Interviewer: The target is a TlpA family protein disulfide reductase from Nocardioidaceae, and its binding site consists mostly of loops.

The target sequence is: MPQRPLRLALLALLGTLTLSACGGTTYFDSSVDGRQPALGSGWTKVKPFEITLPTDEPIDDATDPDLTGPLLVNLWASFCTPCKTELPLLAKLAKDGTLAVAGFTRDRSEDKAREALATAGVTYPNWMDNDARVAVALDGRVPINQIPSSALIRDGKVVAVHIGEFKSTKDVLEGLELK

The starting minibinder, 64 residues long, is: QYEILREEFARFLAESDPPRAEELYNRYRGEADEIIEQVKDGHYTFKQGLAMLRALVQQIRRRQ

Here is the predicted structure of the unmutated complex.
Amino acid sequence: MPQRPLRLALLALLGTLTLSACGGTTYFDSSVDGRQPALGSGWTKVKPFEITLPTDEPIDDATDPDLTGPLLVNLWASFCTPCKTELPLLAKLAKDGTLAVAGFTRDRSEDKAREALATAGVTYPNWMDNDARVAVALDGRVPINQIPSSALIRDGKVVAVHIGEFKSTKDVLEGLELK
Amino acid sequence: QYEILREEFARFLAESDPPRAEELYNRYRGEADEIIEQVKDGHYTFKQGLAMLRALVQQIRRRQ
């Protein structure tokens, strides 16, 4: 007598979207539901908000990025394996002029950050941010302890976030197609 | 040193939301422990770990 296995579906809890009744535009709004986008959910649109980036600790005299954008802000660390896997993808996009990128590293050691950047071929500007001040400025749209994470800036405003590793340059560029 | 970080996380929650501090501690200690593990592994300094735990409590407050 074959016994049918009873499967307990382990459902990962997904982030909650707050819907606007008029106009049909839907933005993720963490202030309403108290949740963040799920890891691995790709790009998530957010209600646009102004940001000031903490650029007081530049690596190699990096100059403040142009927030007119589009600008990809990338949160990373040299001890983070998925961060290091995606860095060459971002380096390529920045080098060929497809996308401006600004990196903010959680590393405690500037030397370790420099070594990881050099290994990945990164030439776009980076800053030390070991206190996670960019994640704080993102105001609940990314988890404090989740790297890699990224935000897309247009016209001085955060318009989307990406929690987790980019798997390809195509995945990165999908954020540019968001309105 | 690492138990001190967990105790400080609990203290920050008690300062932020006294009625729910124990519930929030039990719910979110996993995220706090991830930060503390980075300090144990030498990736974060103690000061850095403490700053990130404060930031985590601020995020938890917004989630409520």

How do they meet?

Designer: All structures and effects here come from comparing computed models, and none is measured. The binder's second helix meets target Asn145, and the following loop lies against target Phe79 and Arg108. In the third helix, Gln48 and Gln59 hydrogen-bond to the target's backbone, while Arg62 forms a salt bridge with target Asp139. Each design is compared with the parent sequence, meaning the best so far.

Interviewer: What do the binder mutations Tyr44His and Arg63Ala do?

Designer: The design ranks far lower. In the parent, loop residue Tyr44 rests on target Phe79, and Arg63 touches target Gly34 and hydrogen-bonds to target Gln36. Smaller side chains may give up these contacts, but the variant cannot be placed reliably.

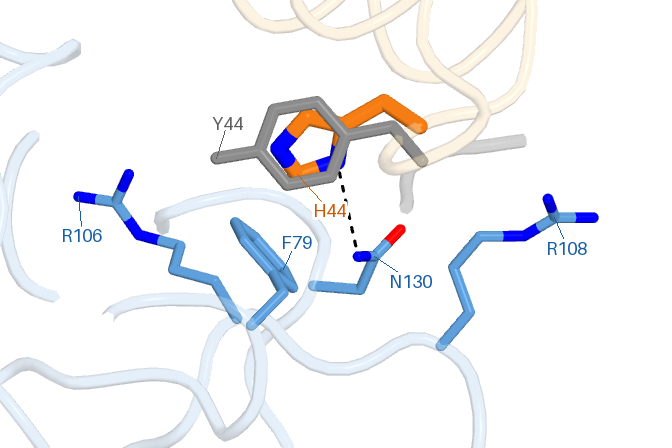
Tyr44His near target Phe79 and Arg106, with the old side chain gray, the new one orange and target residues blue. The close-ups each come from a single predicted structure, whose polar contacts are dashed; the text counts only contacts that most of the models share.

Interviewer: And His43Ile with Leu56Trp?

Designer: Predicted affinity falls sharply. His43 lies against target Phe79, while Leu56, in the third helix, only grazes target Ile144. Tryptophan may be too bulky, or branched isoleucine may strain the loop, but there is no dependable model of this complex.

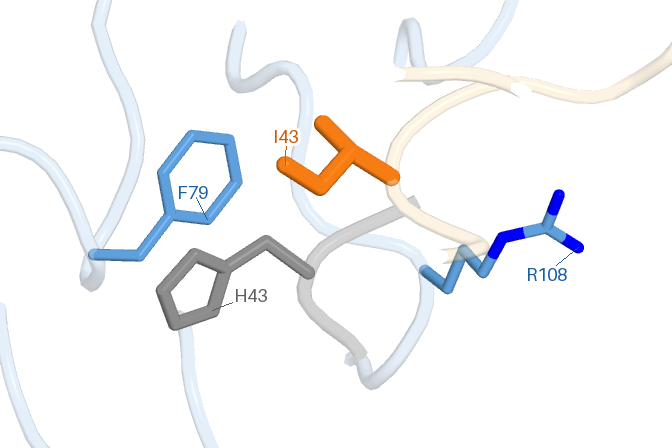
His43Ile beside target Phe79 and Arg108.

Interviewer: What about His43Asn and Thr45Ser?

Designer: Predicted binding is improved, and this becomes the parent sequence. Asn43 keeps the contact with target Phe79, while Ser45 touches target Arg108 more lightly than threonine does. The contacts don't explain the gain, though small polar residues may suit the loop's shape.

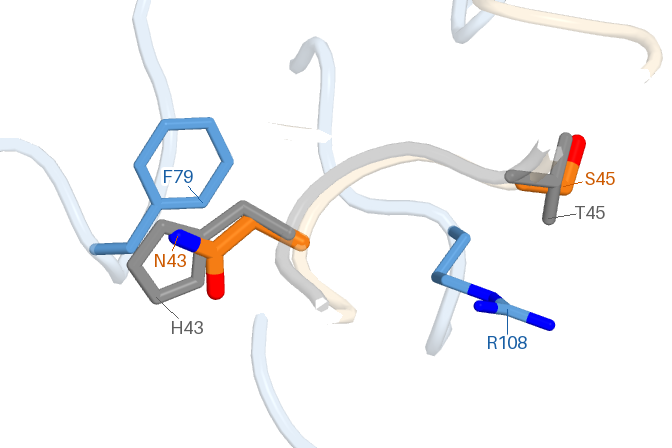
His43Asn and Thr45Ser with target Phe79 and Arg108.

Interviewer: How does Asn43Gln with Arg62Gln compare?

Designer: It ranks much lower. Gln43 still meets target Phe79. Gln62 hydrogen-bonds to the backbone of target Val136 and Gly140 but, being neutral, loses the salt bridge to Asp139. Binder Gln38 and Met52 also lose their packing on target Phe79 and Ala132, respectively, so the cost may be shared.

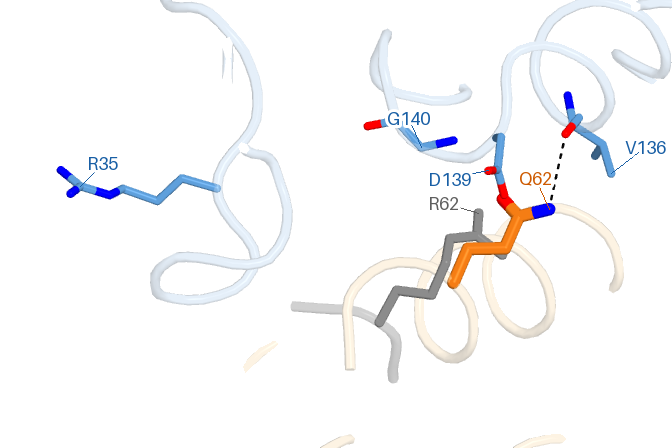
Arg62Gln among target Val136, Asp139 and Gly140.

Interviewer: What happens with Glu34Ser, Ala55Leu and Gln59Tyr?

Designer: The design is predicted to bind far more weakly. Ser34 still bonds to target Asn145, but the binder shifts, and position 55 moves from target Ile144 to Val136. Tyr59 touches target Gly140 without glutamine's bonds to the backbone of Val142 and Ile144. The larger side chains probably fit this face poorly.

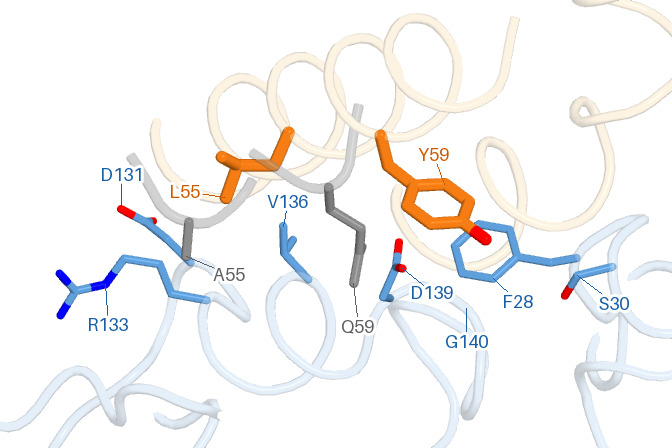
Gln59Tyr and Ala55Leu near target Val136 and Gly140.

Interviewer: And Arg29Ala, Glu34Asn and Asn43His?

Designer: Predicted affinity decreases. Position 29 has no lasting target contact either way, and His43 still meets target Phe79. The shorter Asn34 loses glutamate's hydrogen bond to target Asn145, a plausible cost, although restoring histidine may also contribute.

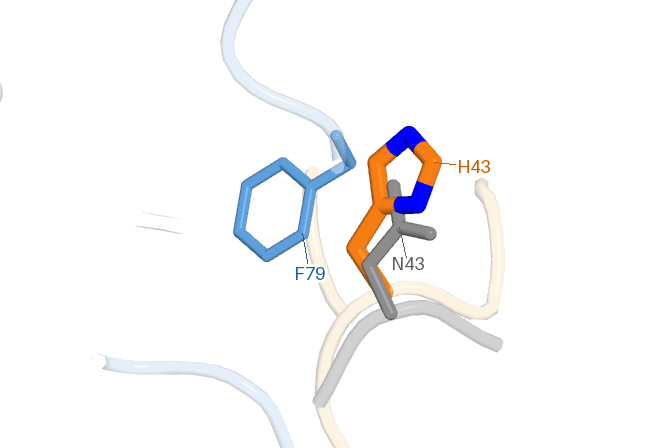
Asn43His beside target Phe79.

Interviewer: What comes of Leu56Phe with Arg62Ile?

Designer: Predicted binding is essentially unchanged, so the parent stays. Phe56, like leucine, only brushes target Ile144. Ile62 gives up the salt bridge but lies against target Ser30 and Asp139, suggesting that packing can offset the lost charge, at least alongside Phe56.

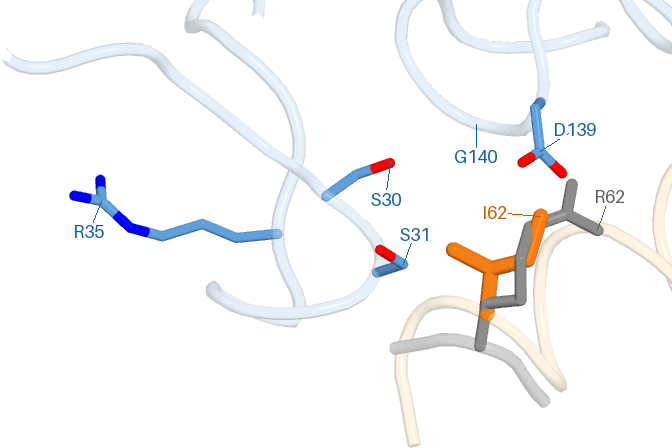
Arg62Ile near target Ser30 and Asp139.

Interviewer: How about Arg27Leu, Tyr28Phe and Tyr44Phe?

Designer: That design ranks lower. Positions 27 and 28, in the second helix, make no consistent target contact before or after. Phe44 keeps its ring on target Phe79 but lacks the hydroxyl, and the parent's hydrogen bond to target Asn145 disappears. That may matter, as may binder Met52 leaving target Ile144.

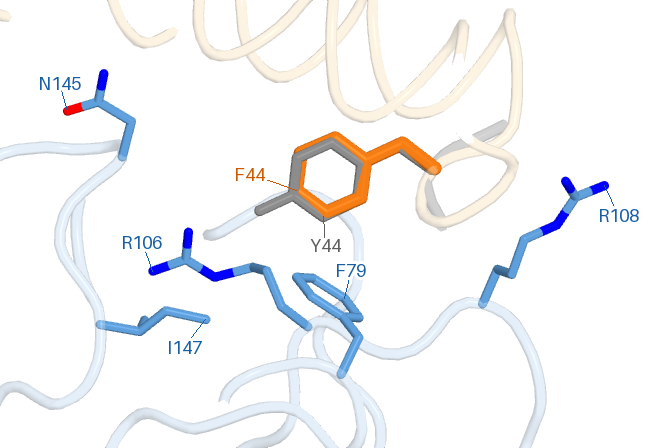
Tyr44Phe with target Phe79, Arg106 and Asn145.

Interviewer: What do Gln38His and Arg63Leu do?

Designer: Predicted affinity rises, and both mutations carry forward. His38, in the second helix, keeps glutamine's contact with target Phe79. Arg63 only skims the target in this parent, whereas Leu63 settles against target Gln36. Binder Tyr44 also gains contact with target Arg106. Closer packing may explain the gain, though neither mutation is isolated.

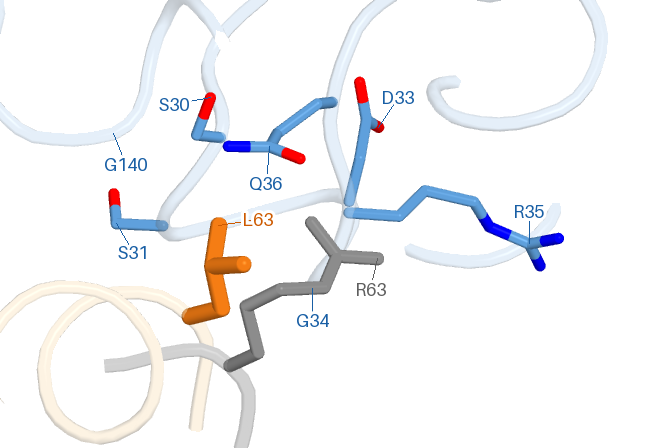
Arg63Leu near target Gly34, Arg35 and Gln36.

Interviewer: And Met52Val, Gln58Val and Gln59Asn, all in the third helix?

Designer: This design is predicted to bind more tightly and becomes the parent sequence. Val52 gives up methionine's packing on target Arg106 and Ala132, and position 58 still only grazes target Val136. Asn59 bonds to the target backbone at Gly140 and Val142, where glutamine uses Val142 and Ile144.

Elsewhere, Leu56 now rests on target Ile144, Tyr44 bonds to target Arg106, and Glu31's backbone bonds to target Asn145. Shorter side chains may together let the binder seat better.

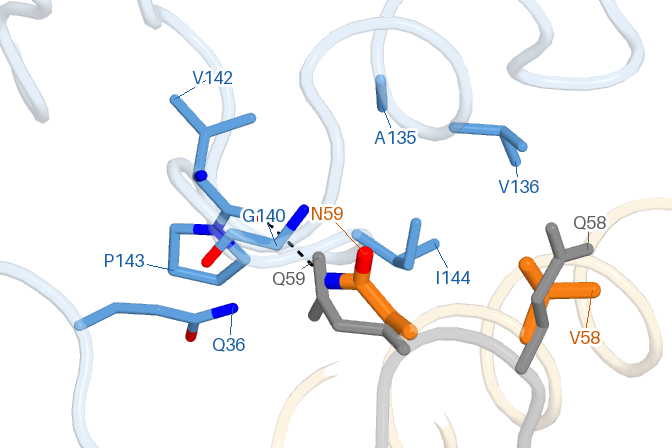
Gln59Asn and Gln58Val with target Val136, Gly140, Val142 and Ile144.

Interviewer: How do Ile35Met, Ser45Asn and Asn59Leu fare?

Designer: Predicted binding is greatly reduced. Met35 touches target Ile144 as well as Asn145, and position 45 stays at the edge of target Arg108. Leu59 reaches target Phe28 and Val136, but cannot make asparagine's hydrogen bonds, and the binder moves. As with tyrosine, nonpolar contact seems a poor substitute for an amide here.

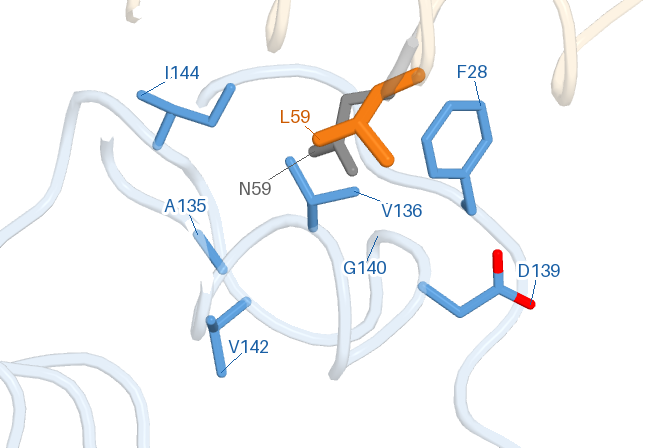
Asn59Leu among target Phe28, Val136, Gly140 and Val142.

Interviewer: What about Tyr28Lys with Gln48Tyr?

Designer: It ranks far lower, with no reliable placement. Binder Tyr28 hardly reaches target Gly34, whereas Gln48 bonds to the backbone of target Arg106 and Asn130. A rigid ring probably cannot reproduce those bonds, though the lysine could contribute too.

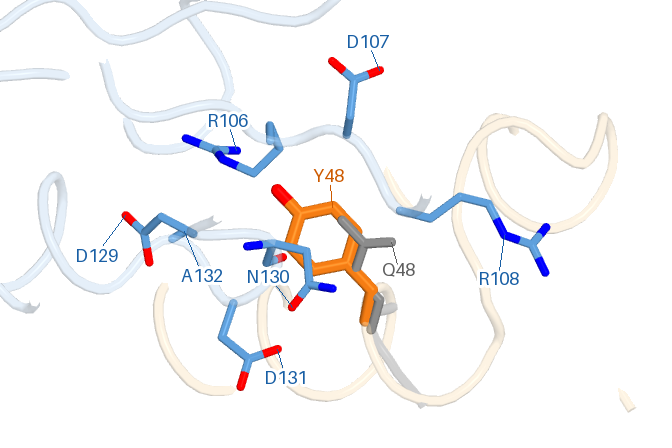
Gln48Tyr laid onto the parent's pose, near target Arg106, Arg108 and Asn130.

Interviewer: And Leu56Ile with Arg62Ala?

Designer: Predicted affinity falls. Ile56 retains the contact with target Ile144. Ala62 still touches target Asp139 but loses the salt bridge, the bond to its backbone and the contact with target Gly140. Alanine may be too small to compensate as isoleucine appears to.

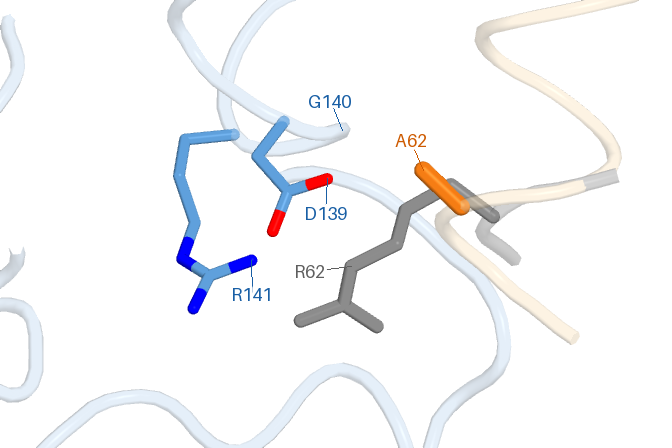
Arg62Ala beside target Asp139, Gly140 and Arg141.

Interviewer: What follows from Ile35Thr, Val52Trp and Leu56Gln?

Designer: Predicted affinity decreases steeply, and the binder's position becomes uncertain. In the parent, Ile35 lies against target Asn145, Leu56 against target Ile144, and Val52 close to target Arg106 and Asn130. Tryptophan may crowd that space, while the polar replacements may weaken the packing.

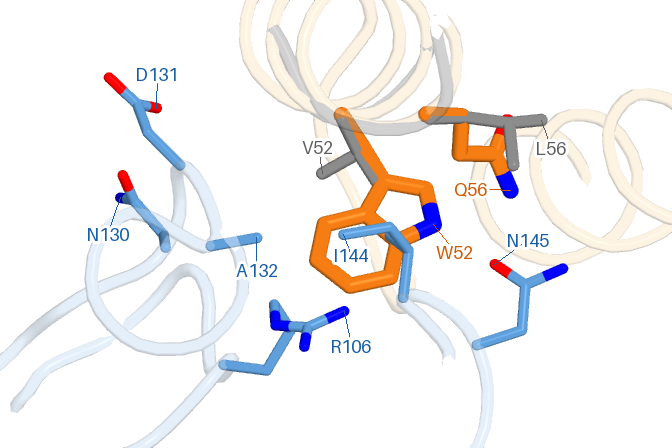
Val52Trp and Leu56Gln laid onto the parent's pose, near target Arg106, Asn130 and Ile144.

Interviewer: How about His38Tyr, Asn43Trp and Arg62Asn?

Designer: The design is predicted to bind much more weakly. Both new rings still meet target Phe79, and Asn62 offers target Asp139 a hydrogen bond in place of the salt bridge. The binder shifts, breaking the bonds from Glu31 and Glu34 to target Asn145 and from Asn59 to target Val142. The added bulk may be displacing it.

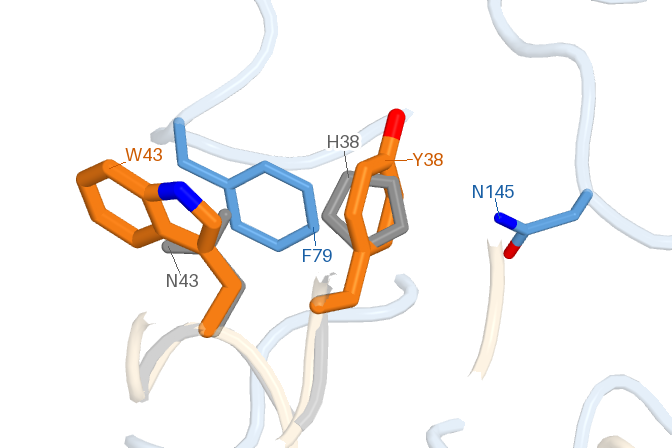
Asn43Trp and His38Tyr with target Phe79 and Asn145.

Interviewer: What do Asn43Leu and Leu63Arg do?

Designer: Predicted binding is strongly reduced. Leu43 keeps the contact with target Phe79. Arg63 bonds to target Arg35 and Gln36 but lacks leucine's contacts with target Gly34 and Gly140, while Asn59 trades its bond to target Gly140 for one to Gln36. Either that rearrangement or the loop's loss of asparagine could be responsible.

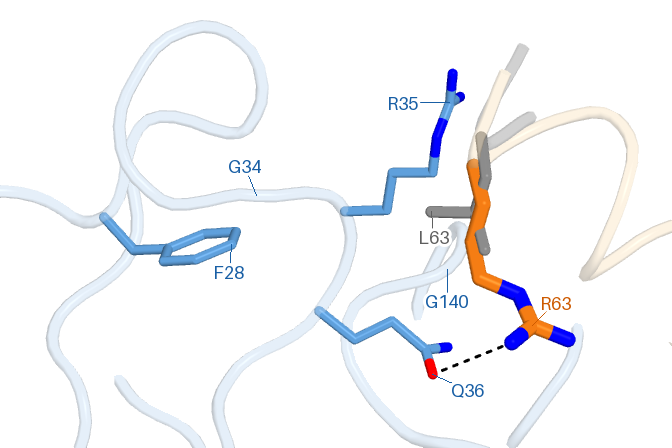
Leu63Arg near target Gly34, Arg35, Gln36 and Gly140.

Interviewer: And Tyr28Trp with Glu31Leu?

Designer: This ranks far lower and gives no trustworthy complex. In the parent, Tyr28 only skims target Gly34, and Glu31 bonds to target Asn145 through its own backbone, as leucine also could. These second-helix contacts don't explain so large a drop.

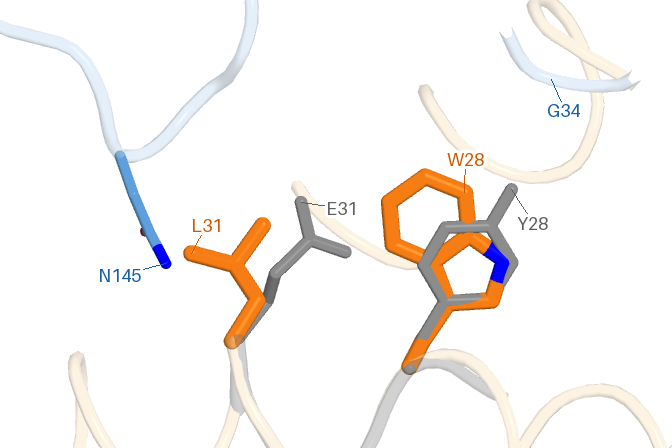
Glu31Leu and Tyr28Trp laid onto the parent's pose, near target Gly34 and Asn145.

Interviewer: Which design is best overall?

Designer: The one carrying Gln38His, His43Asn, Thr45Ser, Met52Val, Gln58Val, Gln59Asn and Arg63Leu. It ranks far higher than the start, and its interface is confidently predicted.

Its sequence is: QYEILREEFARFLAESDPPRAEELYNRYRGEADEIIEHVKDGNYSFKQGLAVLRALVVNIRRLQ

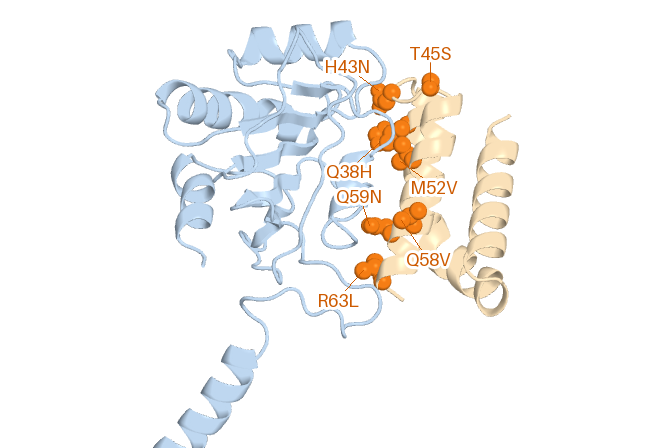
The final complex, with the target pale blue, the binder pale orange and side chains that differ from the start as orange spheres.

Interviewer: What does this target want from a binder?

Designer: Because the mutations come in groups, individual preferences are inferences. The predictions favor amides that bond to the target's loop backbone: Gln48 to target Arg106 and Asn130, and Asn59 to target Gly140 and Val142. Around target Phe79 they favor His38, a compact Asn43, and Tyr44 with its hydroxyl, while Glu31, Glu34 and Ile35 hold target Asn145.

Along the third helix, they favor small residues at 51, 52 and 55, leucine at 56 against target Ile144, and leucine at 63 against target Gln36. Arginine at 62 suits target Asp139, although isoleucine appears tolerable in one combination.

They argue against large aromatics at 43, 48, 52 and 59, and against trading the amides' hydrogen bonds for hydrophobic bulk.